Scientist: What is the target, and where does the binder sit?

Colleague: It is a TonB C-terminal domain-containing protein from Bacteroidota, possibly just one domain of it. The starting minibinder lies against a largely hydrophobic face of strands and loops. Structures and outcomes here are computed, so any effect on binding is a plausible estimate rather than a measurement.

Scientist: The target sequence is MMITLLKLGLKTKRNFLFSQIQRQTKRLIMLSLIMFLPSGLFAQTEPEFIQNWTPLEEAAFHFDVMYAVVKCNPVAKPVVLMNAFNEGGAHAKVGFKLAISDASGNKADVEIPLFSTKLGDMFIASCNSDDHAYLRFPVPAGIEAATMKIAITYTTGS

The 66-residue starting binder is GEKFDYELIKKLLDGLKKRGLTVKDLGLIFRAFIIHPEFAEEIKNADLSDLSSEEFIEAVRERLAQ

The two are predicted to dock like this:
């Protein structure tokens, strides 16, 4: 245990230090660009995270489900991206009923229809691929993207 | 933050399935790669030949506690 943690810790610390130096440099460059930007658009291919990946409670269903709230490009409306991992679900098909609320008390419901799954399957929605596109959906009209929360109820099929 | 690299995560998890990890262990690794995307890059570059599955999963749990 101690030797193993030390070995991984040494590799992690080297990579962490290099990553921190690179991250600080990128932040300084980004601050300079922000100060000199006109009121215009950046062309970016990476999503901008409004909310980072947030786990949903999965205790009785044996799925690990998370969501993030992103803008897929600087001018896009916010979307929800979901991911899931089947840790031991007994059902050949599952779906999600999502109760969405925000800090202002606005509410909406979204349903992810049944999809096929088996033990150990992973599902990751993204901005740039149609893979698992049923796990990508717009933040519902009237919902505040920055403060929204999701409550999940699972559905099943055979 | 750092770019999320779905293809790297998928490739690493597919490779790790071959090491005899349990499905529950793979779920922990999946969560760690999603929440800490830099961890996937660190594991890509790590020499795991000296680690048992149990030792690797303890490192995963430590990253998840951060």
């Amino acid at each position: 245990m101690m030797i193993t943690l030390l070995k991984l810790g040494l590799k992690t610390k080297r990579n962490f230090l290099f990553s921190q130096i690179q991250r600080q440099t990128k932040r300084l460059i980004m601050l300079s660009l922000i100060m000199f930007l006109p009121s215009g658009l950046f062309a970016q291919t990476e999503p901008e995270f409004i909310q980072n990946w947030t786990p949903l409670e999965e205790a009785a269903f044996h799925f690990d489900v998370m969501y993030a709230v992103v803008k897929c490009n600087p001018v896009a409306k916010p979307v929800v991206l979901m991911n899931a991992f089947n840790e031991g679900g007994a059902h050949a098909k599952v779906g999600f009923k999502l109760a969405i609320s925000d800090a202002s008390g606005n509410k909406a419901d979204v349903e992810i229809p049944l999809f096929s799954t088996k033990l150990g399957d992973m599902f990751i929605a993204s901005c740039n691929s149609d893979d698992h596109a049923y796990l990508r959906f717009p933040v519902p009209a009237g919902i505040e993207a920055a403060t929204m929360k999701i409550a999940i109820t699972y559905t099943t099929g055979s | 933050g750092e770019k999320f690299d779905y293809e790297l995560i998928k490739k690493l998890l597919d490779g790790l399935k071959k090491r005899g990890l349990t499905v529950k262990d793979l779920g922990l690794i999946f969560r760690a790669f999603i929440i800490h995307p830099e961890f996937a890059e660190e594991i890509k570059n790590a020499d795991l030949s000296d680690l048992s599955s149990e030792e690797f999963i303890e490192a995963v749990r430590e990253r998840l506690a951060q």

Each step mutates the parent sequence, the best binder so far. We begin with I35L, in helix 2, where Ile35 rests on the target's Met66.

Colleague: It ranks higher and becomes the parent sequence. Leu35 keeps Met66 and also reaches the target's Trp53. Moving the branch further from the backbone probably improves the fit.

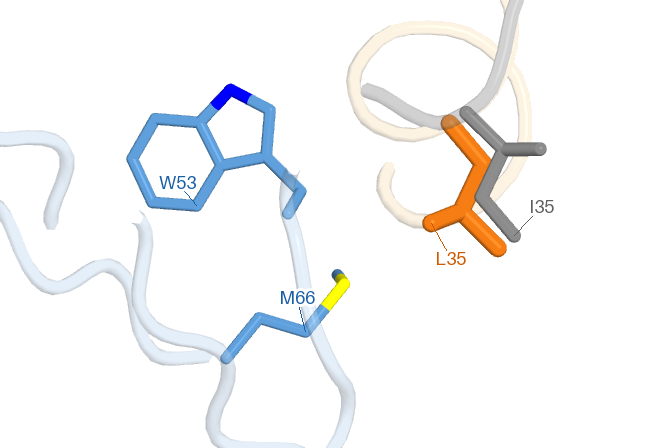
I35L beside target Trp53 and Met66, with the old side chain gray, the new one orange and target residues blue. Here and below, any dashes link polar atoms that lie close in one sampled model; the discussion ignores those that don't recur across predictions.

Scientist: What about E42N? Glu42, in helix 3, has no stable contact with the target.

Colleague: That ranks lower, so it is dropped. The binder shifts, Asn42 meets target Leu37, and nearby binder residues reach target Ile34 and Ser39. These added contacts don't explain the decline.

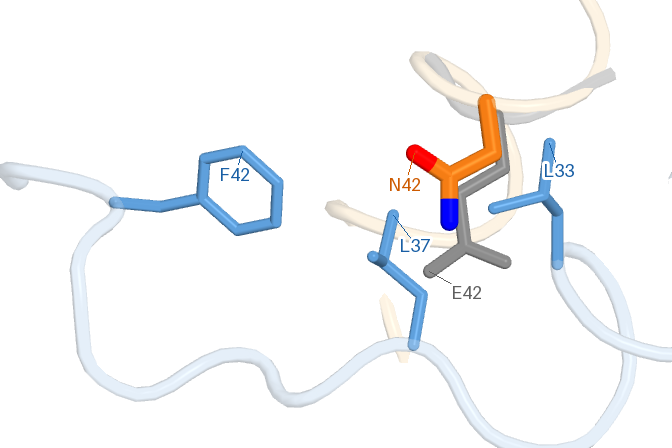
E42N with target Leu33, Leu37 and Phe42.

Scientist: Next come F30I and I34L, in helix 2. Phe30 covers target Met66, Asn83, Ala84, Phe85, Met122 and Ile124, while Ile34 touches Trp53, Met66 and Asn83.

Colleague: The pair ranks far lower and is set aside. The model cannot place the binder reliably. Isoleucine may cover too little of the ring's broad patch, though I34L could contribute.

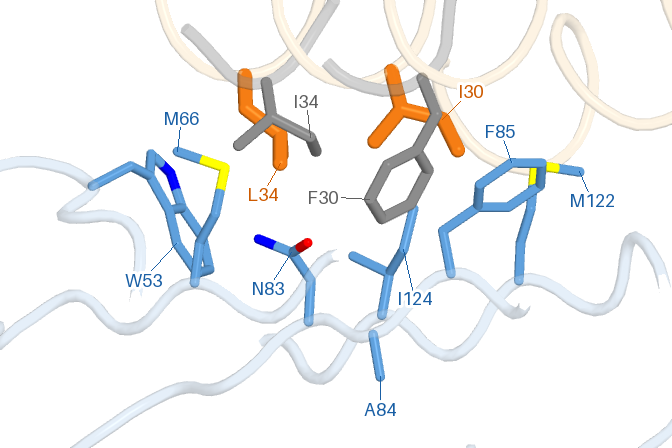
F30I and I34L with target Trp53, Met66, Asn83, Phe85 and Met122.

Scientist: And I9E with K17R, in helix 1? Ile9 grazes target Ile124, and Lys17 brushes Gly120 and Met122.

Colleague: They rank far lower, leaving the parent sequence unchanged. No dependable pose emerges. A charge at hydrophobic position 9 could disturb the interface or the binder's fold, but the two effects can't be separated.

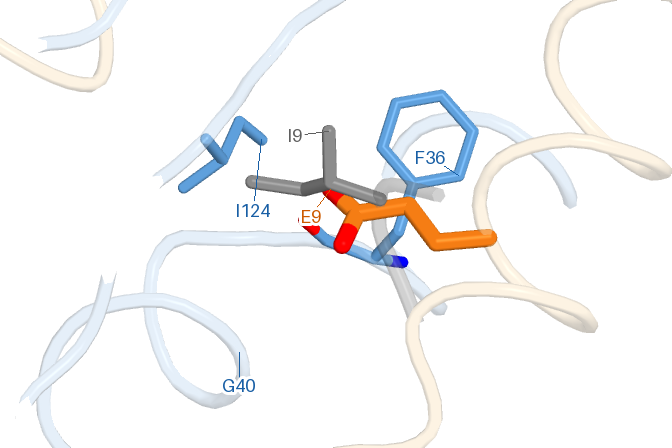
I9E with target Phe36, Gly40 and Ile124.

Scientist: Now Y6F, L21F and V23I. Tyr6, in helix 1, touches target Ile124 and Ser126 and hydrogen-bonds to Asp131. Leu21, in a loop, has no regular partner. Val23, in helix 2, sits on target Phe85, Glu87 and Leu119.

Colleague: This step ranks higher, and all three carry forward. In a shifted pose, Phe6 nestles among target Trp53, Leu81, Ile124, Ala125 and Ser126. Ile23 keeps the same partners, and Phe21 gains none. Shedding the hydroxyl may let the ring settle into a hydrophobic pocket, though the credit belongs to the set.

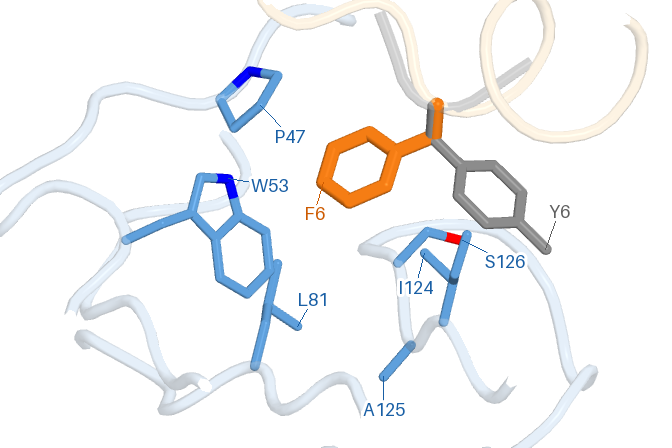
Y6F with target Trp53, Leu81, Ile124, Ala125 and Ser126.

Scientist: How about F4M, F30L and L35Y? Phe4, in the opening loop, lies on target Phe49 and Trp53. Phe30 covers its broad patch, and Leu35 touches Trp53 and Met66.

Colleague: Together they rank far lower and are discarded. The binder's placement becomes uncertain. Losing two aromatic rings and enlarging position 35 could each spoil the packing.

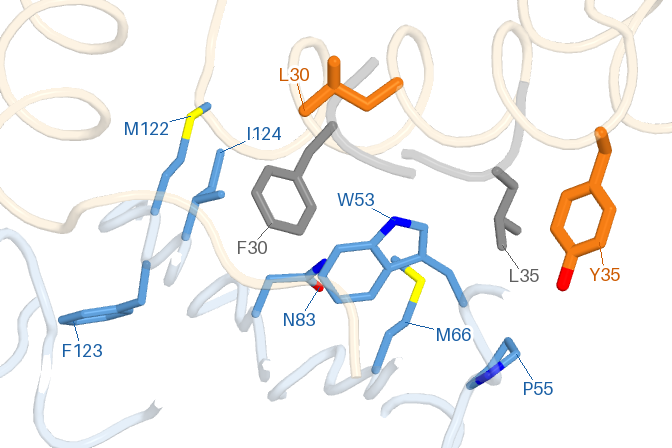
F30L and L35Y with target Trp53, Met66, Asn83 and Met122.

Scientist: What does A59L do? Ala59, in helix 4, only skims the target's Leu5.

Colleague: It ranks about level, so the parent sequence stays. The pose moves, but Leu59 finds no lasting partner, suggesting that this position adds little to the interface.

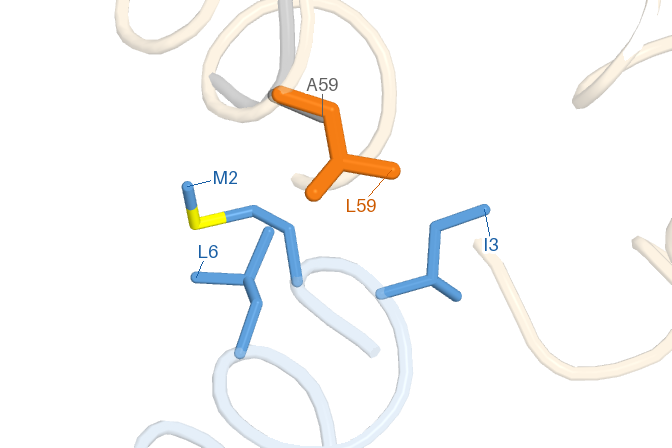
A59L with target Met2, Ile3 and Leu6.

Scientist: Then D25E in helix 2 and A46G in a loop? Neither original residue holds a contact with the target.

Colleague: The result ranks higher and becomes the parent sequence. Glu25 still has no partner, and Gly46 just brushes target Ile34. The pose shifts, however: binder Lys10 hydrogen-bonds to target Ser126, while binder Leu16 and Arg19 meet Leu33 and Ile29 on a target helix. Binder Leu35 leaves Trp53, and Arg31 leaves Pro55. The benefit seems indirect, perhaps from a more flexible loop, but neither mutation is tested alone.

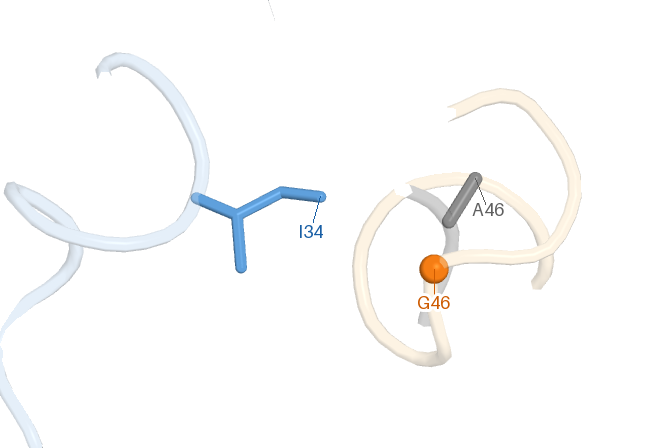
A46G with target Ile34.

Scientist: Consider F4V, L26V and F30Y. Phe4 lies on target Phe49 and Trp53, and Leu26, in helix 2, on Phe85 and Met122. Phe30 now covers Asn83, Ala84, Phe85, Met122 and Ile124.

Colleague: The trio ranks far lower and isn't kept. The binder moves, Val4 loses both aromatic partners, and Val26 retains only Phe85. Tyr30 hydrogen-bonds to Asn83 and reaches Met66 but leaves Ala84 and Ile124. The polar gain probably cannot repay so much lost hydrophobic packing.

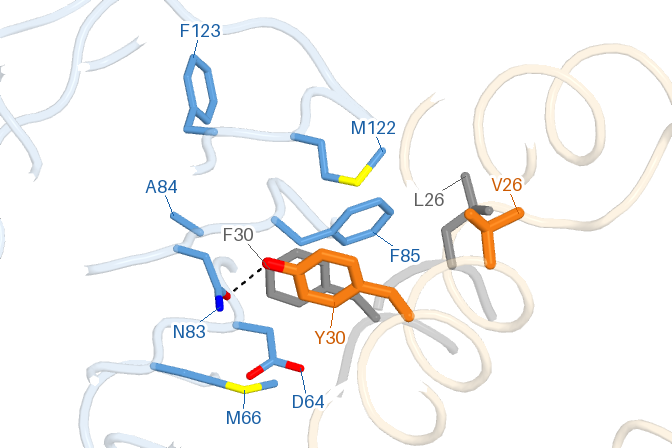
F30Y and L26V with target Met66, Asn83, Phe85 and Met122.

Scientist: And F4A, L35W and L48F? Phe4 has its two aromatic partners, Leu35 touches target Met66, and Leu48, in a loop, grazes Met30.

Colleague: This ranks far lower too, and is dropped. The prediction settles on no trustworthy arrangement. Alanine removes a packing ring, while the two larger residues may crowd their surroundings.

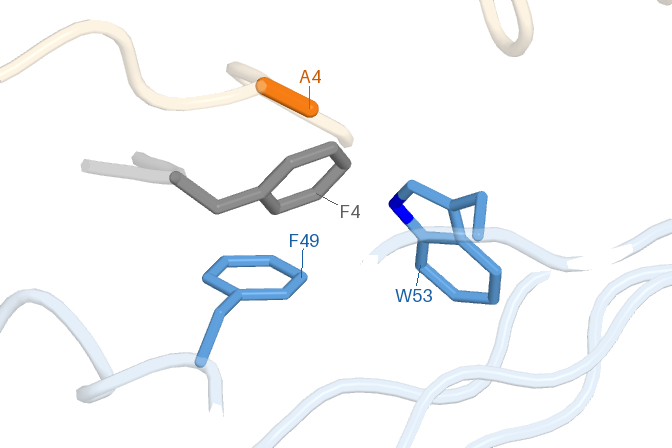
F4A with target Phe49 and Trp53.

Scientist: What about K17F with R19L? Lys17 lies against target Met122, and Arg19, in the loop after helix 1, against Ile29.

Colleague: The variant ranks far lower, so the parent sequence stands. Phe17 holds no contact, while Leu19 spreads over target Lys26, Ile29 and Met30. The pose shifts, and binder Phe6 loses Leu81 and Ala125. The new hydrophobic contacts may come at the expense of that pocket.

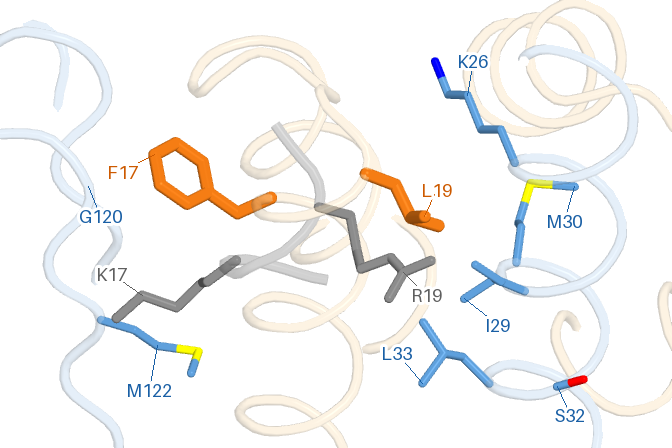
R19L and K17F with target Lys26, Ile29, Met30 and Met122.

Scientist: Now L8K alone. Leu8, in helix 1, rests on the target's Leu37.

Colleague: That one mutation ranks far lower and is left behind. Lys8 has no stable partner, and the repositioned binder loses its Lys10 bond to target Ser126 and its Leu16 contact with Leu33. A charged side chain presumably suits Leu37 poorly.

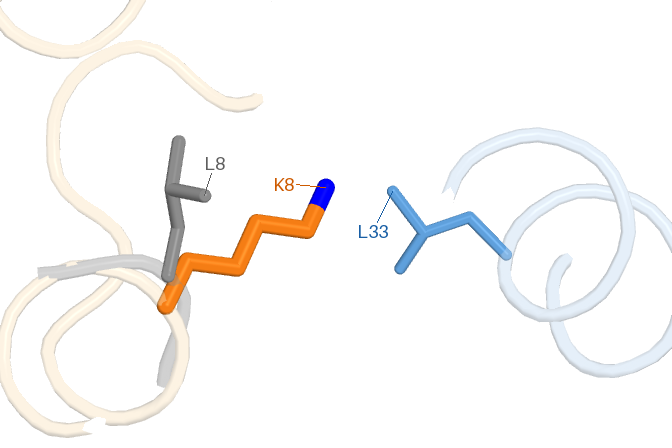
L8K with target Leu33.

Scientist: And R19N by itself, where Arg19 touches target Ile29?

Colleague: It ranks far lower and isn't adopted. Asn19 still touches Ile29, but the pose changes: binder Phe4 leaves target Phe49 and Trp53, and binder Glu7 approaches the similarly charged Asp131. Since leucine also lacks arginine's length and charge, those may help hold the pose, though the local contacts don't show how.

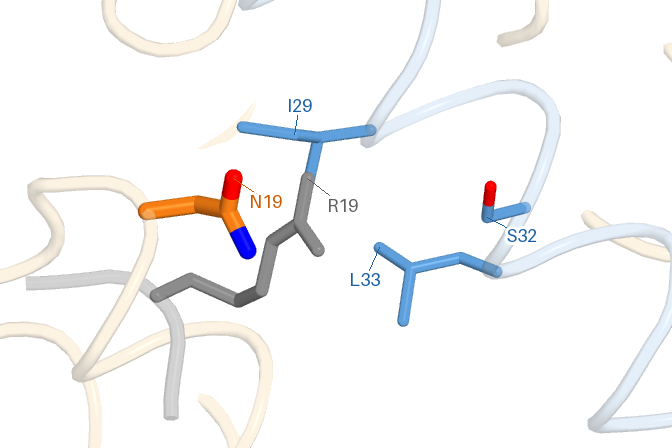
R19N with target Ile29, Ser32 and Leu33.

Scientist: Take F30I with E62S. Phe30 covers the patch around target Phe85 and Met122, and Glu62, in helix 4, has no consistent contact.

Colleague: These rank far lower and are discarded. No credible pose appears. With Glu62 off the interface, losing the ring is the likelier cause, although this isn't proof.

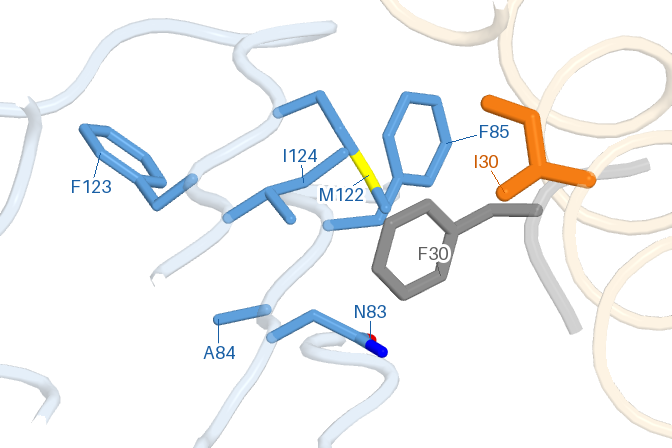
F30I with target Asn83, Phe85, Met122 and Ile124.

Scientist: What of I23K with F30A? Ile23 sits on target Phe85, Glu87 and Leu119, and Phe30 shares Phe85.

Colleague: The combination ranks far lower, so nothing carries forward. The model is unsure where the binder goes. Lysine might in principle pair with Glu87, but both mutations probably strip hydrophobic cover from Phe85.

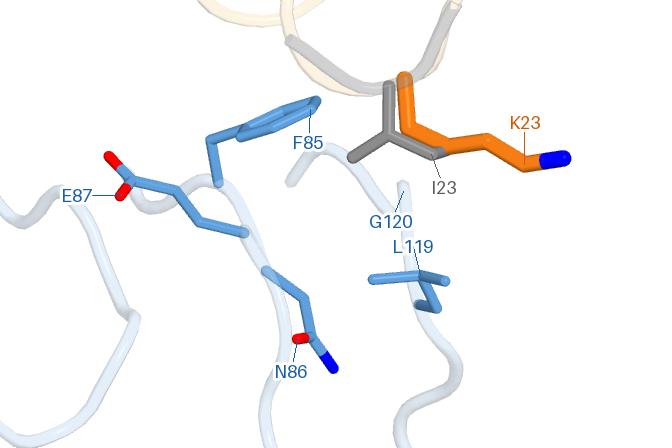
I23K with target Phe85, Glu87 and Leu119.

Scientist: Next are K3Y, E7R and E55Q. Lys3, in the opening loop, lies against target Glu46. Glu7, in helix 1, brushes Gln44, and Glu55, in helix 4, has no fixed partner.

Colleague: They rank far lower and are set aside. Tyr3 keeps Glu46, Arg7 skims target Asn128, and Gln55 stays unengaged. The binder's Lys10 loses its bond to Ser126. Removing a positive charge beside Glu46 may hurt, but the contacts explain little of so large a drop.

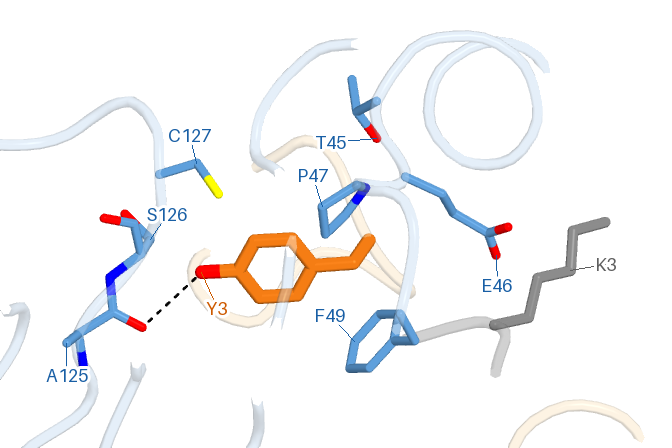
K3Y with target Glu46, Pro47 and Phe49.

Scientist: And F4H, I43S and E58L? Phe4 lies on target Phe49 and Trp53. Ile43, in helix 3, grazes target Ile34, and Glu58, in helix 4, makes no sustained contact.

Colleague: This step ranks far lower, and the parent sequence remains. His4 keeps only Trp53, while Ser43 and Leu58 have no partners. As the pose shifts, binder Phe6 loses Leu81 and Ala125. A smaller, more polar ring may anchor this end less well, though the other mutations could matter.

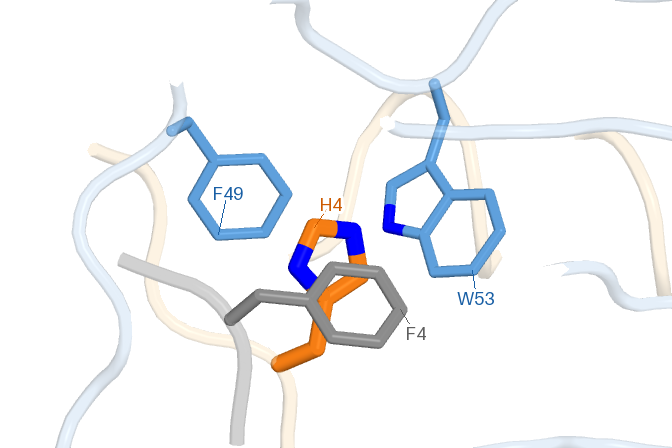
F4H with target Phe49 and Trp53.

Scientist: Which design is best overall?

Colleague: The one carrying Y6F, L21F, V23I, D25E, I35L and A46G. It ranks far higher than the start, and its interface is predicted with confidence.

Its sequence is GEKFDFELIKKLLDGLKKRGFTIKELGLIFRAFILHPEFAEEIKNGDLSDLSSEEFIEAVRERLAQ

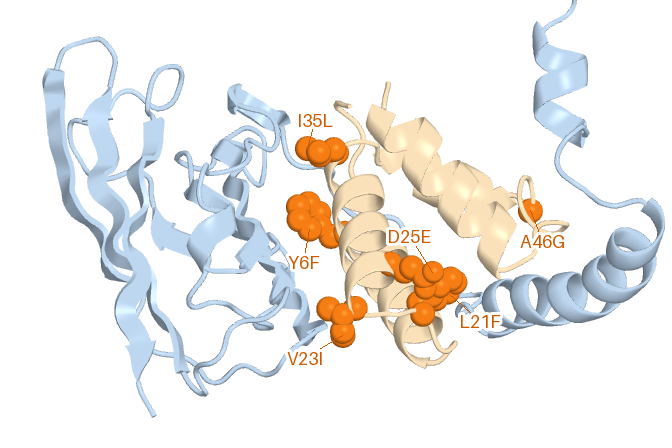
The final complex, with the target pale blue, the binder pale orange and side chains that differ from the start as orange spheres.

Scientist: So what does this target want from a binder?

Colleague: The predictions favor broad hydrophobic coverage built on three binder phenylalanines. Phe4 lies on target Phe49 and Trp53, Phe6 fills the pocket by Leu81 and Ile124, and Phe30 spans Phe85, Met122 and Ile124. Around them, medium aliphatic side chains fit: binder Ile23 and Leu26 on Phe85, Ile34 and Leu35 on Met66, Leu8 on Leu37 and Leu16 on Leu33.

At the edges, the favored design keeps binder Arg19 against target Ile29, a hydrogen bond from Lys10 to Ser126, and salt bridges from Arg31 to Asp64 and from Asp50 to Arg27.

The predictions argue against lysine at position 8 and asparagine at 19, each tested alone. They also discourage replacing Phe4 or Phe30, or putting large aromatics at 35, though that evidence comes from combined mutations. An added contact is no reason to accept a mutation that pulls the binder off these hydrophobic patches.